# Design review: a minibinder for a Hymenobacter DUF4276 family protein

Target, a DUF4276 family protein from Hymenobacter: MHIEFLLEEPSAEAALNILLPKLLPPDATWSCYPHRGKTDLFQRLPGRLKTYARQFPHQPDLRVVILMDADTDCRRRKAELEKVVADVGLLTKTTAVGQPFRIITRLAVQELEAWFLGDREAIQTAYPRVRPQHFSGLPHDPDAISDTWETLWRVLQEGKYYLAGKAKVEWAETISPHLDPERNQSASFQYFRQGLGHL

Starting design: QRSRRAERARARFIRLMAEIFRRRGRGAEAERYARQLLASDLSPRERALLLREVLGRAAHGADTDEELEELADAYEAYLRDLERV

The predicted pose of the binder on its target:
């Protein structure tokens, strides 16, 4: 099986290249394709999906995963993303209803950094000056955090990291090696794992 | 005749992907892929896997739906001629 990941930003590519060996069977392969944010992904997605539609008859083990941030309205975002796939004439897990499908859509809720905040032990291992008290006052559910990457940045700054500016790709590269998929508290991360299992 | 058609489809695909890669500052990658695609010792399966890889990267770099359609046309033409052998 080969999986093509269509991603919103480079930090998702950085995270997934480290996470996917932990989530996929050892014989699976993948390619990550980052975009320049949500608008760029939505603009380019219909044409890319039409190209995949022409590949599918020749490549029976090809699969596609579309992953983006939900931001403030997860249900609307999911519906918008599913509509783009449906408008091209393709099925997803959601729309196939027991028929074969080659595509899944997934959201990080509310942003990718919720998957890092879902594993506080991984953050503290990656950044040893970050201590348990630096998470004080945060929701235990990382998917409930509305300013997710800013919140991660603030936690890291309390450990005296990144005082000069944000570094989302570096955060993904540094934390992801220490993520344990089994202990992650992000429901959107667990739904992403479950979706991969259905490919 | 079949060999000529396959060679023309391959040449068209190489030209289209190379234009995209060079525009994106990836001229060295385009030259490497062109040499691999032109190699005479790839099996049909190895060529199909290479084409999948190159198409995915070229499609990601494409600017327009017209470029994507031209890439897909060349891809299908080349694979169809390989599958007939």
């Amino acid at each position: 099986m080969h999986i093509e990941f269509l991603l919103e930003e480079p930090s998702a590519e950085a995270a997934l290249n480290i996470l996917l060996p932990k989530l996929l069977p050892p014989d699976a392969t993948w390619s990550c394709y980052p975009h320049r944010g949500k608008t760029d992904l939505f603009q380019r997605l219909p044409g890319r999906l039409k190209t995949y539609a022409r590949q599918f008859p020749h490549q029976p083990d090809l699969r596609v995963v579309i992953l983006m941030d939900a931001d403030t309205d997860c249900r609307r975002r999911k519906a918008e993303l599913e509509k783009v796939v449906a408008d091209v004439g393709l099925l997803t897990k959601t729309t196939a209803v027991g028929q074969p499908f080659r595509i899944i859509t997934r959201l990080a809720v509310q942003e990718l950094e919720a998957w890092f905040l879902g594993d506080r032990e991984a953050i503290q291992t990656a950044y040893p000056r970050v201590r348990p008290q630096h998470f004080s006052g945060l929701p235990h559910d990382p998917d409930a955090i509305s300013d997710t990457w800013e919140t991660l940045w603030r936690v890291l700054q309390e450990g005296k990291y990144y005082l000069a500016g944000k570094a989302k790709v570096e955060w993904a590269e540094t934390i992801s090696p220490h993520l344990d998929p089994e202990r992650n508290q992000s429901a959107s991360f667990q739904y992403f794992r479950q979706g991969l299992g259905h490919l | 005749q079949r060999s000529r058609r396959a060679e023309r489809a391959r040449a068209r695909f190489i030209r289209l992907m190379a234009e995209i890669f060079r525009r994106r500052g990836r001229g060295a990658e385009a030259e490497r892929y062109a040499r691999q695609l032109l190699a005479s010792d790839l099996s049909p399966r190895e060529r199909a896997l290479l084409l999948r890889e190159v198409l995915g990267r070229a499609a990601h770099g494409a600017d327009t739906d017209e470029e994507l359609e031209e890439l897909a046309d060349a891809y299908e033409a080349y694979l169809r001629d390989l599958e007939r052998v």

All structures and binding effects here are predicted rather than measured, and could be mistaken.

## E53I, L55Q, E69L, Y75D

The E53I, L55Q, E69L, Y75D variant is predicted to bind far less strongly than the starting design, which remains the working design. No reliable complex emerges. Originally, binder L55 rests against target T51 and Q55, while binder Y75 lies on target Q55 and hydrogen-bonds to Q59. Making both more polar probably dismantles this patch, though the two peripheral glutamates also change.

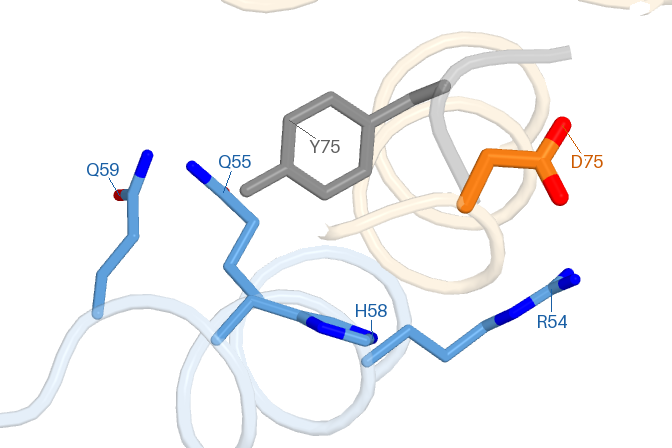
Y75D overlaid on the earlier pose near target R54, Q55, H58 and Q59, with the old side chain gray, the new one orange and target residues blue. In every panel, a dashed line is a polar contact in that particular model; the text goes by what most predictions agree on, which may be fewer bonds.

## H60V, A72E, E76W, E83N

Following H60V, A72E, E76W and E83N, the modelled complex shows severely impaired binding and no dependable pose. Binder H60, on helix 3, normally sits against target Y33 and H35, hydrogen-bonds to the P34 backbone and uses its own backbone to engage R44. Valine offers neither a ring nor a polar side chain. The other mutations disturb helix 4 contacts with target R54 and H58, so the cause may be shared.

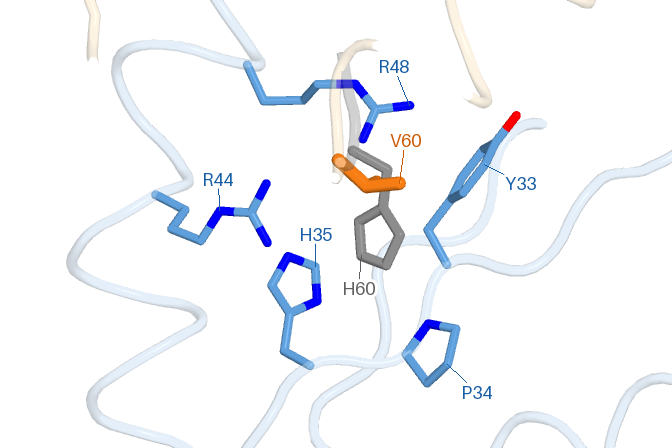
H60V overlaid on the earlier pose, with target Y33, P34, H35, R44 and R48.

## R24L, L55E, G61A, D73N

Predicted affinity with R24L, L55E, G61A and D73N declines steeply from the working design, and the binder cannot be placed with confidence. L55E puts a charge where leucine covers target T51 and Q55, while D73N neutralizes a salt bridge partner of target R54. Either could outweigh any relief from moving the positive charge of binder R24 away from target R36.

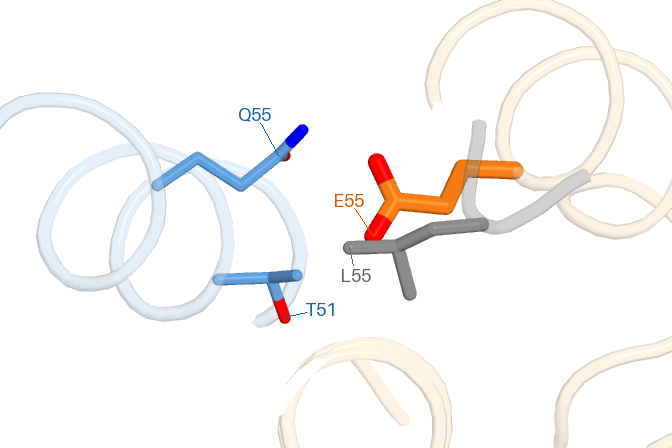
L55E overlaid on the earlier pose, beside target T51 and Q55.

## G56N, D65S, D73F, E76Q

For the G56N, D65S, D73F, E76Q variant, expected affinity falls sharply, with no trustworthy pose. Binder D73 and E76 both form salt bridges with target R54, and neither replacement is charged. That is a plausible cause, but it cannot be separated from the mutations at binder G56, whose backbone bonds to target R48, and at the marginal D65.

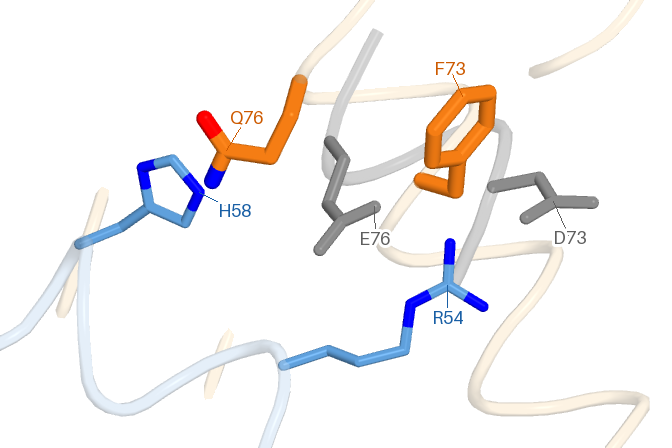
E76Q and D73F overlaid on the earlier pose, near target R54 and H58.

## R24K, H60N, A62E, D73N

When introduced together, R24K, H60N, A62E and D73N greatly impair predicted binding and leave the pose unresolved. Asparagine can hydrogen-bond, but lacks the ring that binder H60 sets against target Y33 and H35. A62E alters a loop residue whose backbone bonds to target R44, and D73N again removes a charge facing R54.

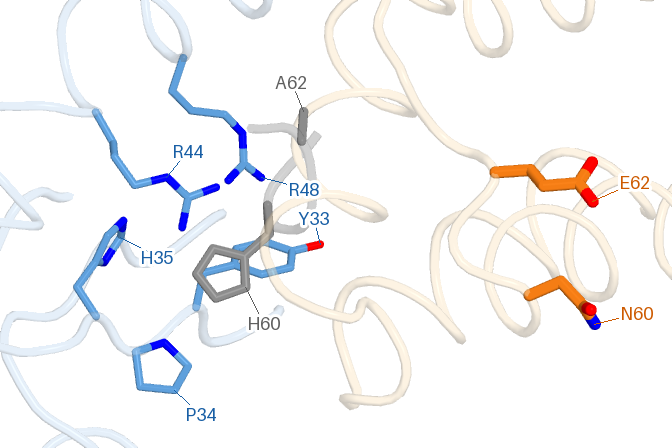
H60N and A62E overlaid on the earlier pose, with target Y33, P34, H35, R44 and R48.

## L55I, R57K, A72G, E83R

The L55I, R57K, A72G, E83R variant is predicted to bind about as strongly as the working design, and is not kept. Isoleucine preserves leucine's contacts with target T51 and Q55, suggesting that another aliphatic side chain serves here. Binder G72 mostly loses touch with target R54, although binder E69 gains a backbone hydrogen bond to it. Binder R83 leans on target H58 instead of hydrogen-bonding, and position 57 still only grazes target Y33.

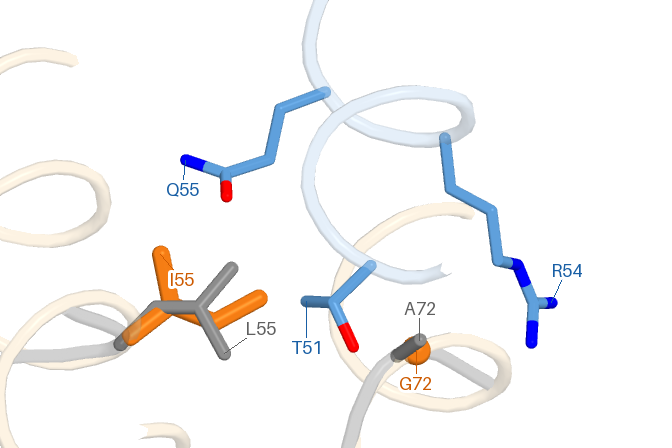
L55I and A72G beside target T51, R54 and Q55.

## R2L, G56S, L68E, R84E

Following R2L, G56S, L68E and R84E, the complex shows essentially unchanged predicted binding, so the working design stands. Binder S56 hydrogen-bonds to target E4 and touches Y33. Binder E68 keeps leucine's contact with target G47, adding a salt bridge to R48 and a hydrogen bond to T51. Losses may offset these gains: binder A59 leaves target R48, and binder Y75 and E83 lose their hydrogen bonds. Binder positions 2 and 84 make no lasting contact.

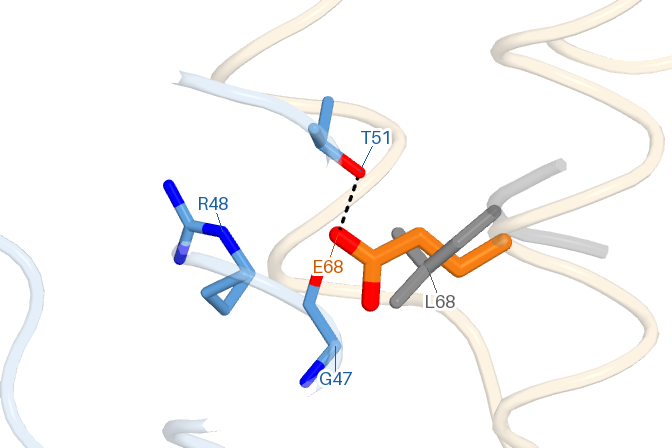
L68E with target G47, R48 and T51.

## R52Q, E53T, Y75F, E76H

Computed affinity with R52Q, E53T, Y75F and E76H drops far below the working design. Binder Q52 retains contact with target H2 and hydrogen-bonds to Q55 and Q59, while binder T53 stays peripheral. However, F75 lacks the hydroxyl that bonds to target Q59, and H76 touches target R54 without a salt bridge. Binder L55 also leaves target T51, and binder E83 loses its bond to H58. The damage appears distributed.

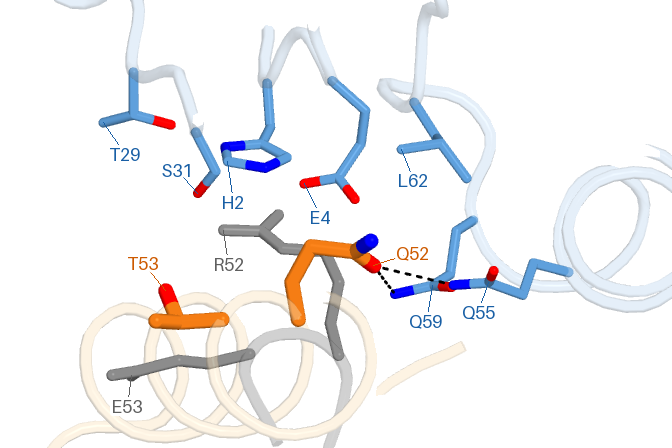
R52Q and E53T with target H2, E4, T29, S31, Q55, Q59 and L62.

## G56W, H60Q, A72D, E76G

For the G56W, H60Q, A72D, E76G variant, predicted affinity falls steeply and no credible pose remains. Tryptophan may be too bulky where binder G56 approaches target R48. The variant also gives up the binder's H60 ring and alters two residues lying against target R54, so no single cause stands out.

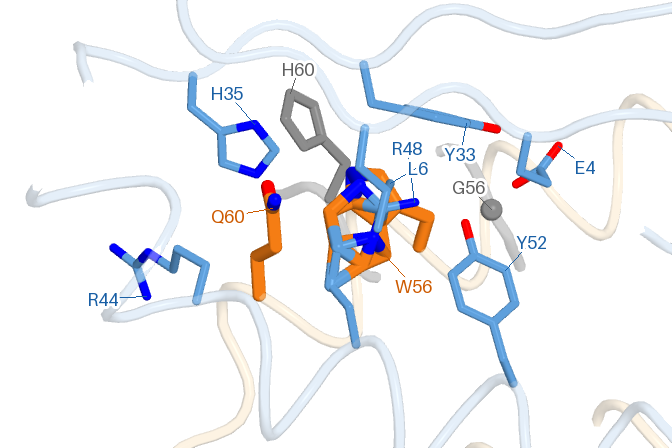
G56W and H60Q with target E4, L6, Y33, H35, R44, R48 and Y52.

## R2L, A48K

When introduced into this binder, R2L and A48K improve predicted binding, and both enter the working design. Binder A48, on helix 3, only brushes target Q59. The longer lysine hydrogen-bonds to the backbone of target H58 and gains a backbone hydrogen bond with Q59. Position 2 stays off the interface, so A48K is the likelier contributor, though it is not tested alone.

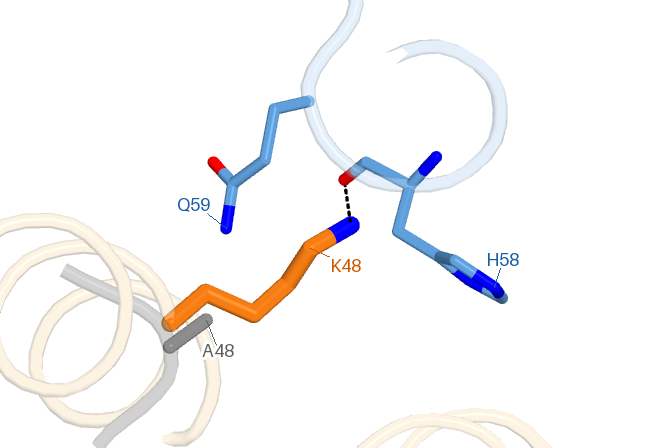
A48K beside target H58 and Q59.

## H60Y, A72D, Y75S, E76W

The H60Y, A72D, Y75S, E76W variant is predicted to bind much less strongly than the working design, with no reliable placement. Tyrosine keeps a ring at binder position 60, but is longer and may not reproduce histidine's bond to target P34. Meanwhile, serine probably cannot span target Q55 and Q59, and tryptophan cannot form a salt bridge with R54.

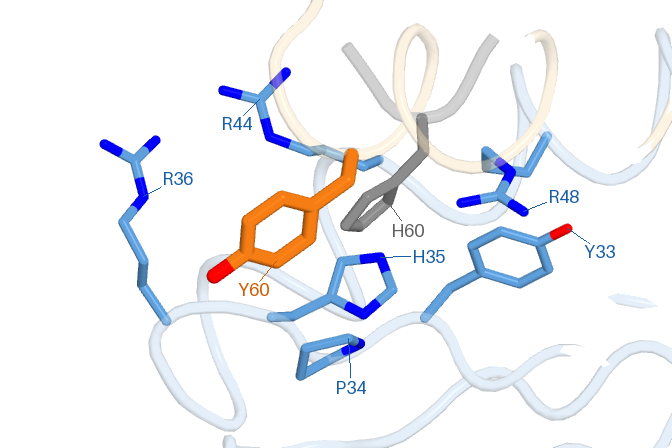
H60Y overlaid on the earlier pose, with target Y33, P34, H35, R36, R44 and R48.

## R52K, D65T, A72G, E76R

Following R52K, D65T, A72G and E76R, the modelled complex shows greatly impaired binding, and the binder adopts a different pose. Binder R52 had contacted target H2 and Q59 and paired with D61; lysine holds no stable contact. E76R reverses a charge facing target R54, which may encourage the move. Binder R76 ends up by target K93, V97 and F101, and binder T65 by target K78 and T94.

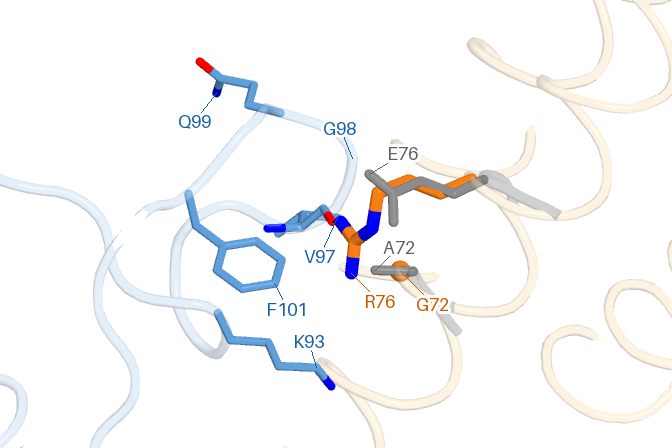
E76R and A72G with target K93, V97, G98, Q99 and F101, the old binder overlaid on the new pose.

## L68E, D73R

Predicted affinity with L68E and D73R declines from the working design. Binder E68 hydrogen-bonds to target T51 and touches R48, this time without a salt bridge. D73R turns attraction to target R54 into repulsion, which a new salt bridge from binder E69 apparently fails to offset. Since L68E was tolerated in another combination, D73R is the stronger suspect.

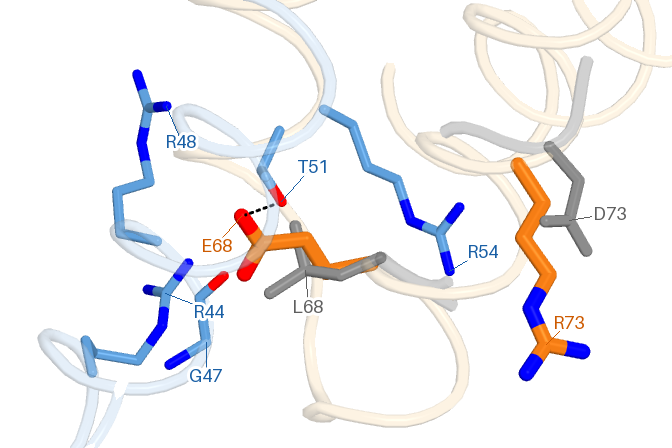
L68E and D73R with target R44, G47, R48, T51 and R54.

## P44V, G56N, R57H, L79V

For the P44V, G56N, R57H, L79V variant, predicted affinity rises, and all four mutations join the working design. Binder N56 keeps the backbone bond to target R48, settles against E4 and Y52, and hydrogen-bonds to Q55. Binder H57 rests on target Y33, which arginine only grazed, and binder H60 gains a bond to target R48. Binder V79 maintains contact with target H58, while V44 stays off the interface.

The richer helix 3 contacts plausibly explain the gain, though no mutation is isolated. G56N also appeared in a much weaker variant, which lacked both salt bridges to target R54.

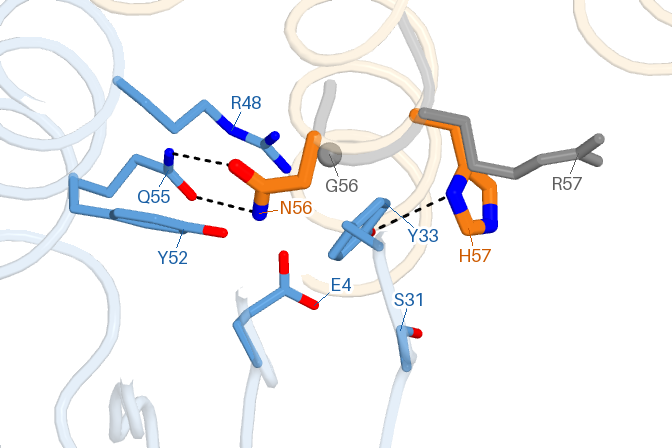
G56N and R57H with target E4, S31, Y33, R48, Y52 and Q55.

## N56M, A59N, V79E, E83R

When introduced together, N56M, A59N, V79E and E83R severely impair predicted binding, leaving no convincing pose. Methionine cannot replace asparagine's hydrogen bond to target Q55, and A59N enlarges a binder residue lying against target R48. Both binder residues touching target H58 also change, although E83R was tolerated earlier.

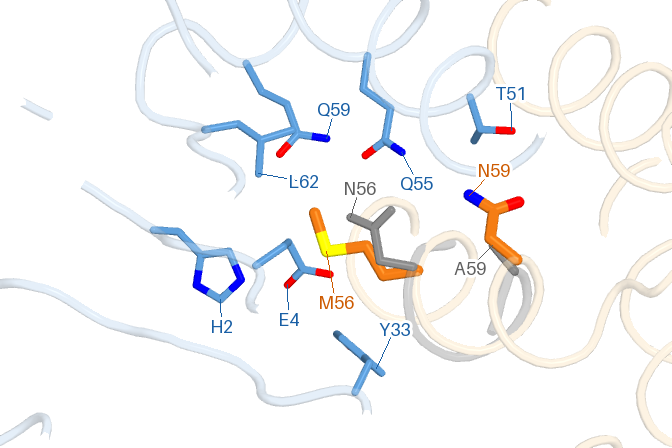
N56M and A59N with target H2, E4, Y33, T51, Q55, Q59 and L62.

## G61V, E76G

The G61V, E76G variant is predicted to bind about as strongly as the working design, and is not adopted. Binder position 61 remains at the fringe of target R44. Glycine loses the E76 salt bridge to target R54, while binder R52 and A59 gain hydrogen bonds to target Q59 and R44, respectively. With binder D73 retained, E76 appears dispensable, which cautions against blaming it alone for earlier declines.

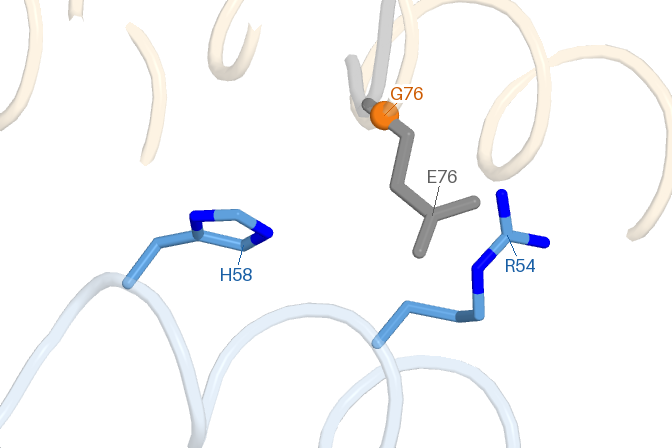
E76G near target R54 and H58.

## A59D, E69D, D73S, R80H

Following A59D, E69D, D73S and R80H, the complex shows heavily impaired predicted binding and an uncertain pose. Aspartate might seem to complement target R48, but may fit poorly in the space binder A59 occupies. D73S also removes a salt bridge to target R54. Binder positions 69 and 80 make only glancing contact, so are less likely causes.

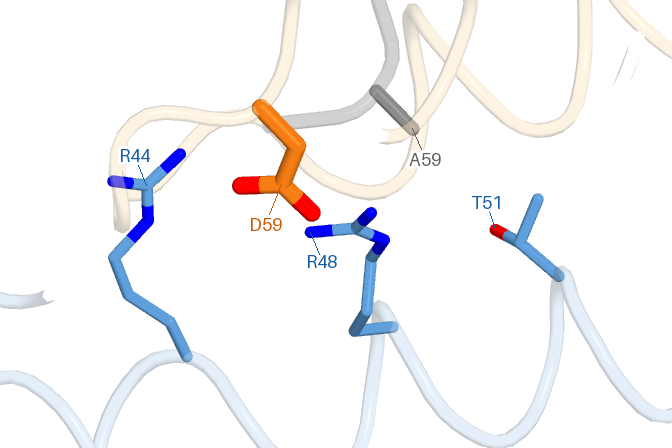
A59D overlaid on the earlier pose, with target R44, R48 and T51.

## E76T, R80K

Computed affinity with E76T and R80K shows no real departure from the working design, which is retained. Binder T76 replaces the salt bridge to target R54 with a hydrogen bond, and binder K80 comes into fuller contact with target H58. Again, position 76 seems able to lose its charge while D73 remains.

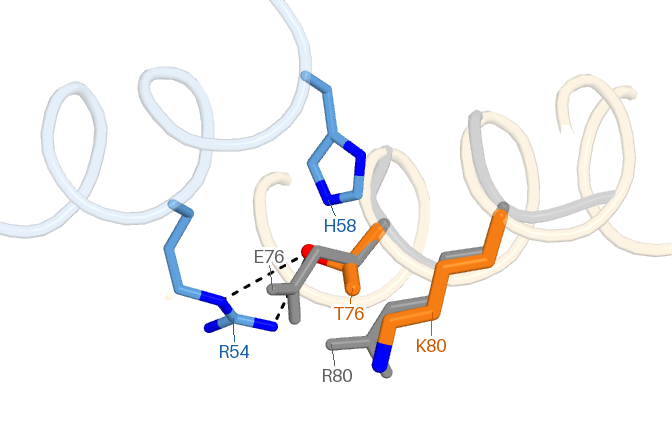
E76T and R80K beside target R54 and H58.

## The final design

The best design carries R2L, P44V, A48K, G56N, R57H and L79V. It is predicted to bind better than the start, with a confidently modelled interface.

Final sequence: QLSRRAERARARFIRLMAEIFRRRGRGAEAERYARQLLASDLSVRERKLLLREVLNHAAHGADTDEELEELADAYEAYVRDLERV

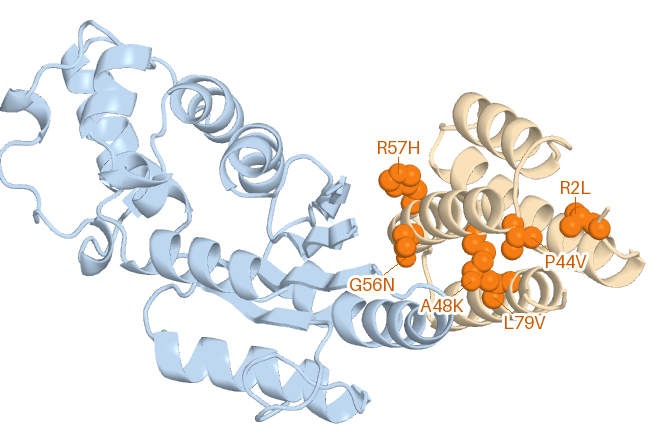
The final complex, with the target pale blue, the binder pale orange and side chains differing from the start as orange spheres.

## What this target wants from a binder

The predictions favor an interface carried by binder helices 3 and 4, though grouped mutations make each preference an inference. On helix 3, they favor lysine at 48 reaching the target H58 backbone, arginine at 52 against target H2, Q59 and L62, and leucine or isoleucine at 55 over target T51 and Q55. Position 56 suits a small polar residue, especially asparagine, and 59 suits alanine. Histidines at 57 and 60 both meet target Y33, and every variant replacing H60 loses a dependable pose.

On helix 4, the predictions favor aspartate at 73 paired with target R54, tyrosine at 75 spanning target Q55 and Q59, and leucine or valine at 79 against target H58. Positions 68, 76 and 83 allow more variation.

They disfavor positive charges facing target R54, polar replacements at binder 55, large hydrophobic residues at 56, enlargement at 59, and changing several of these anchors at once.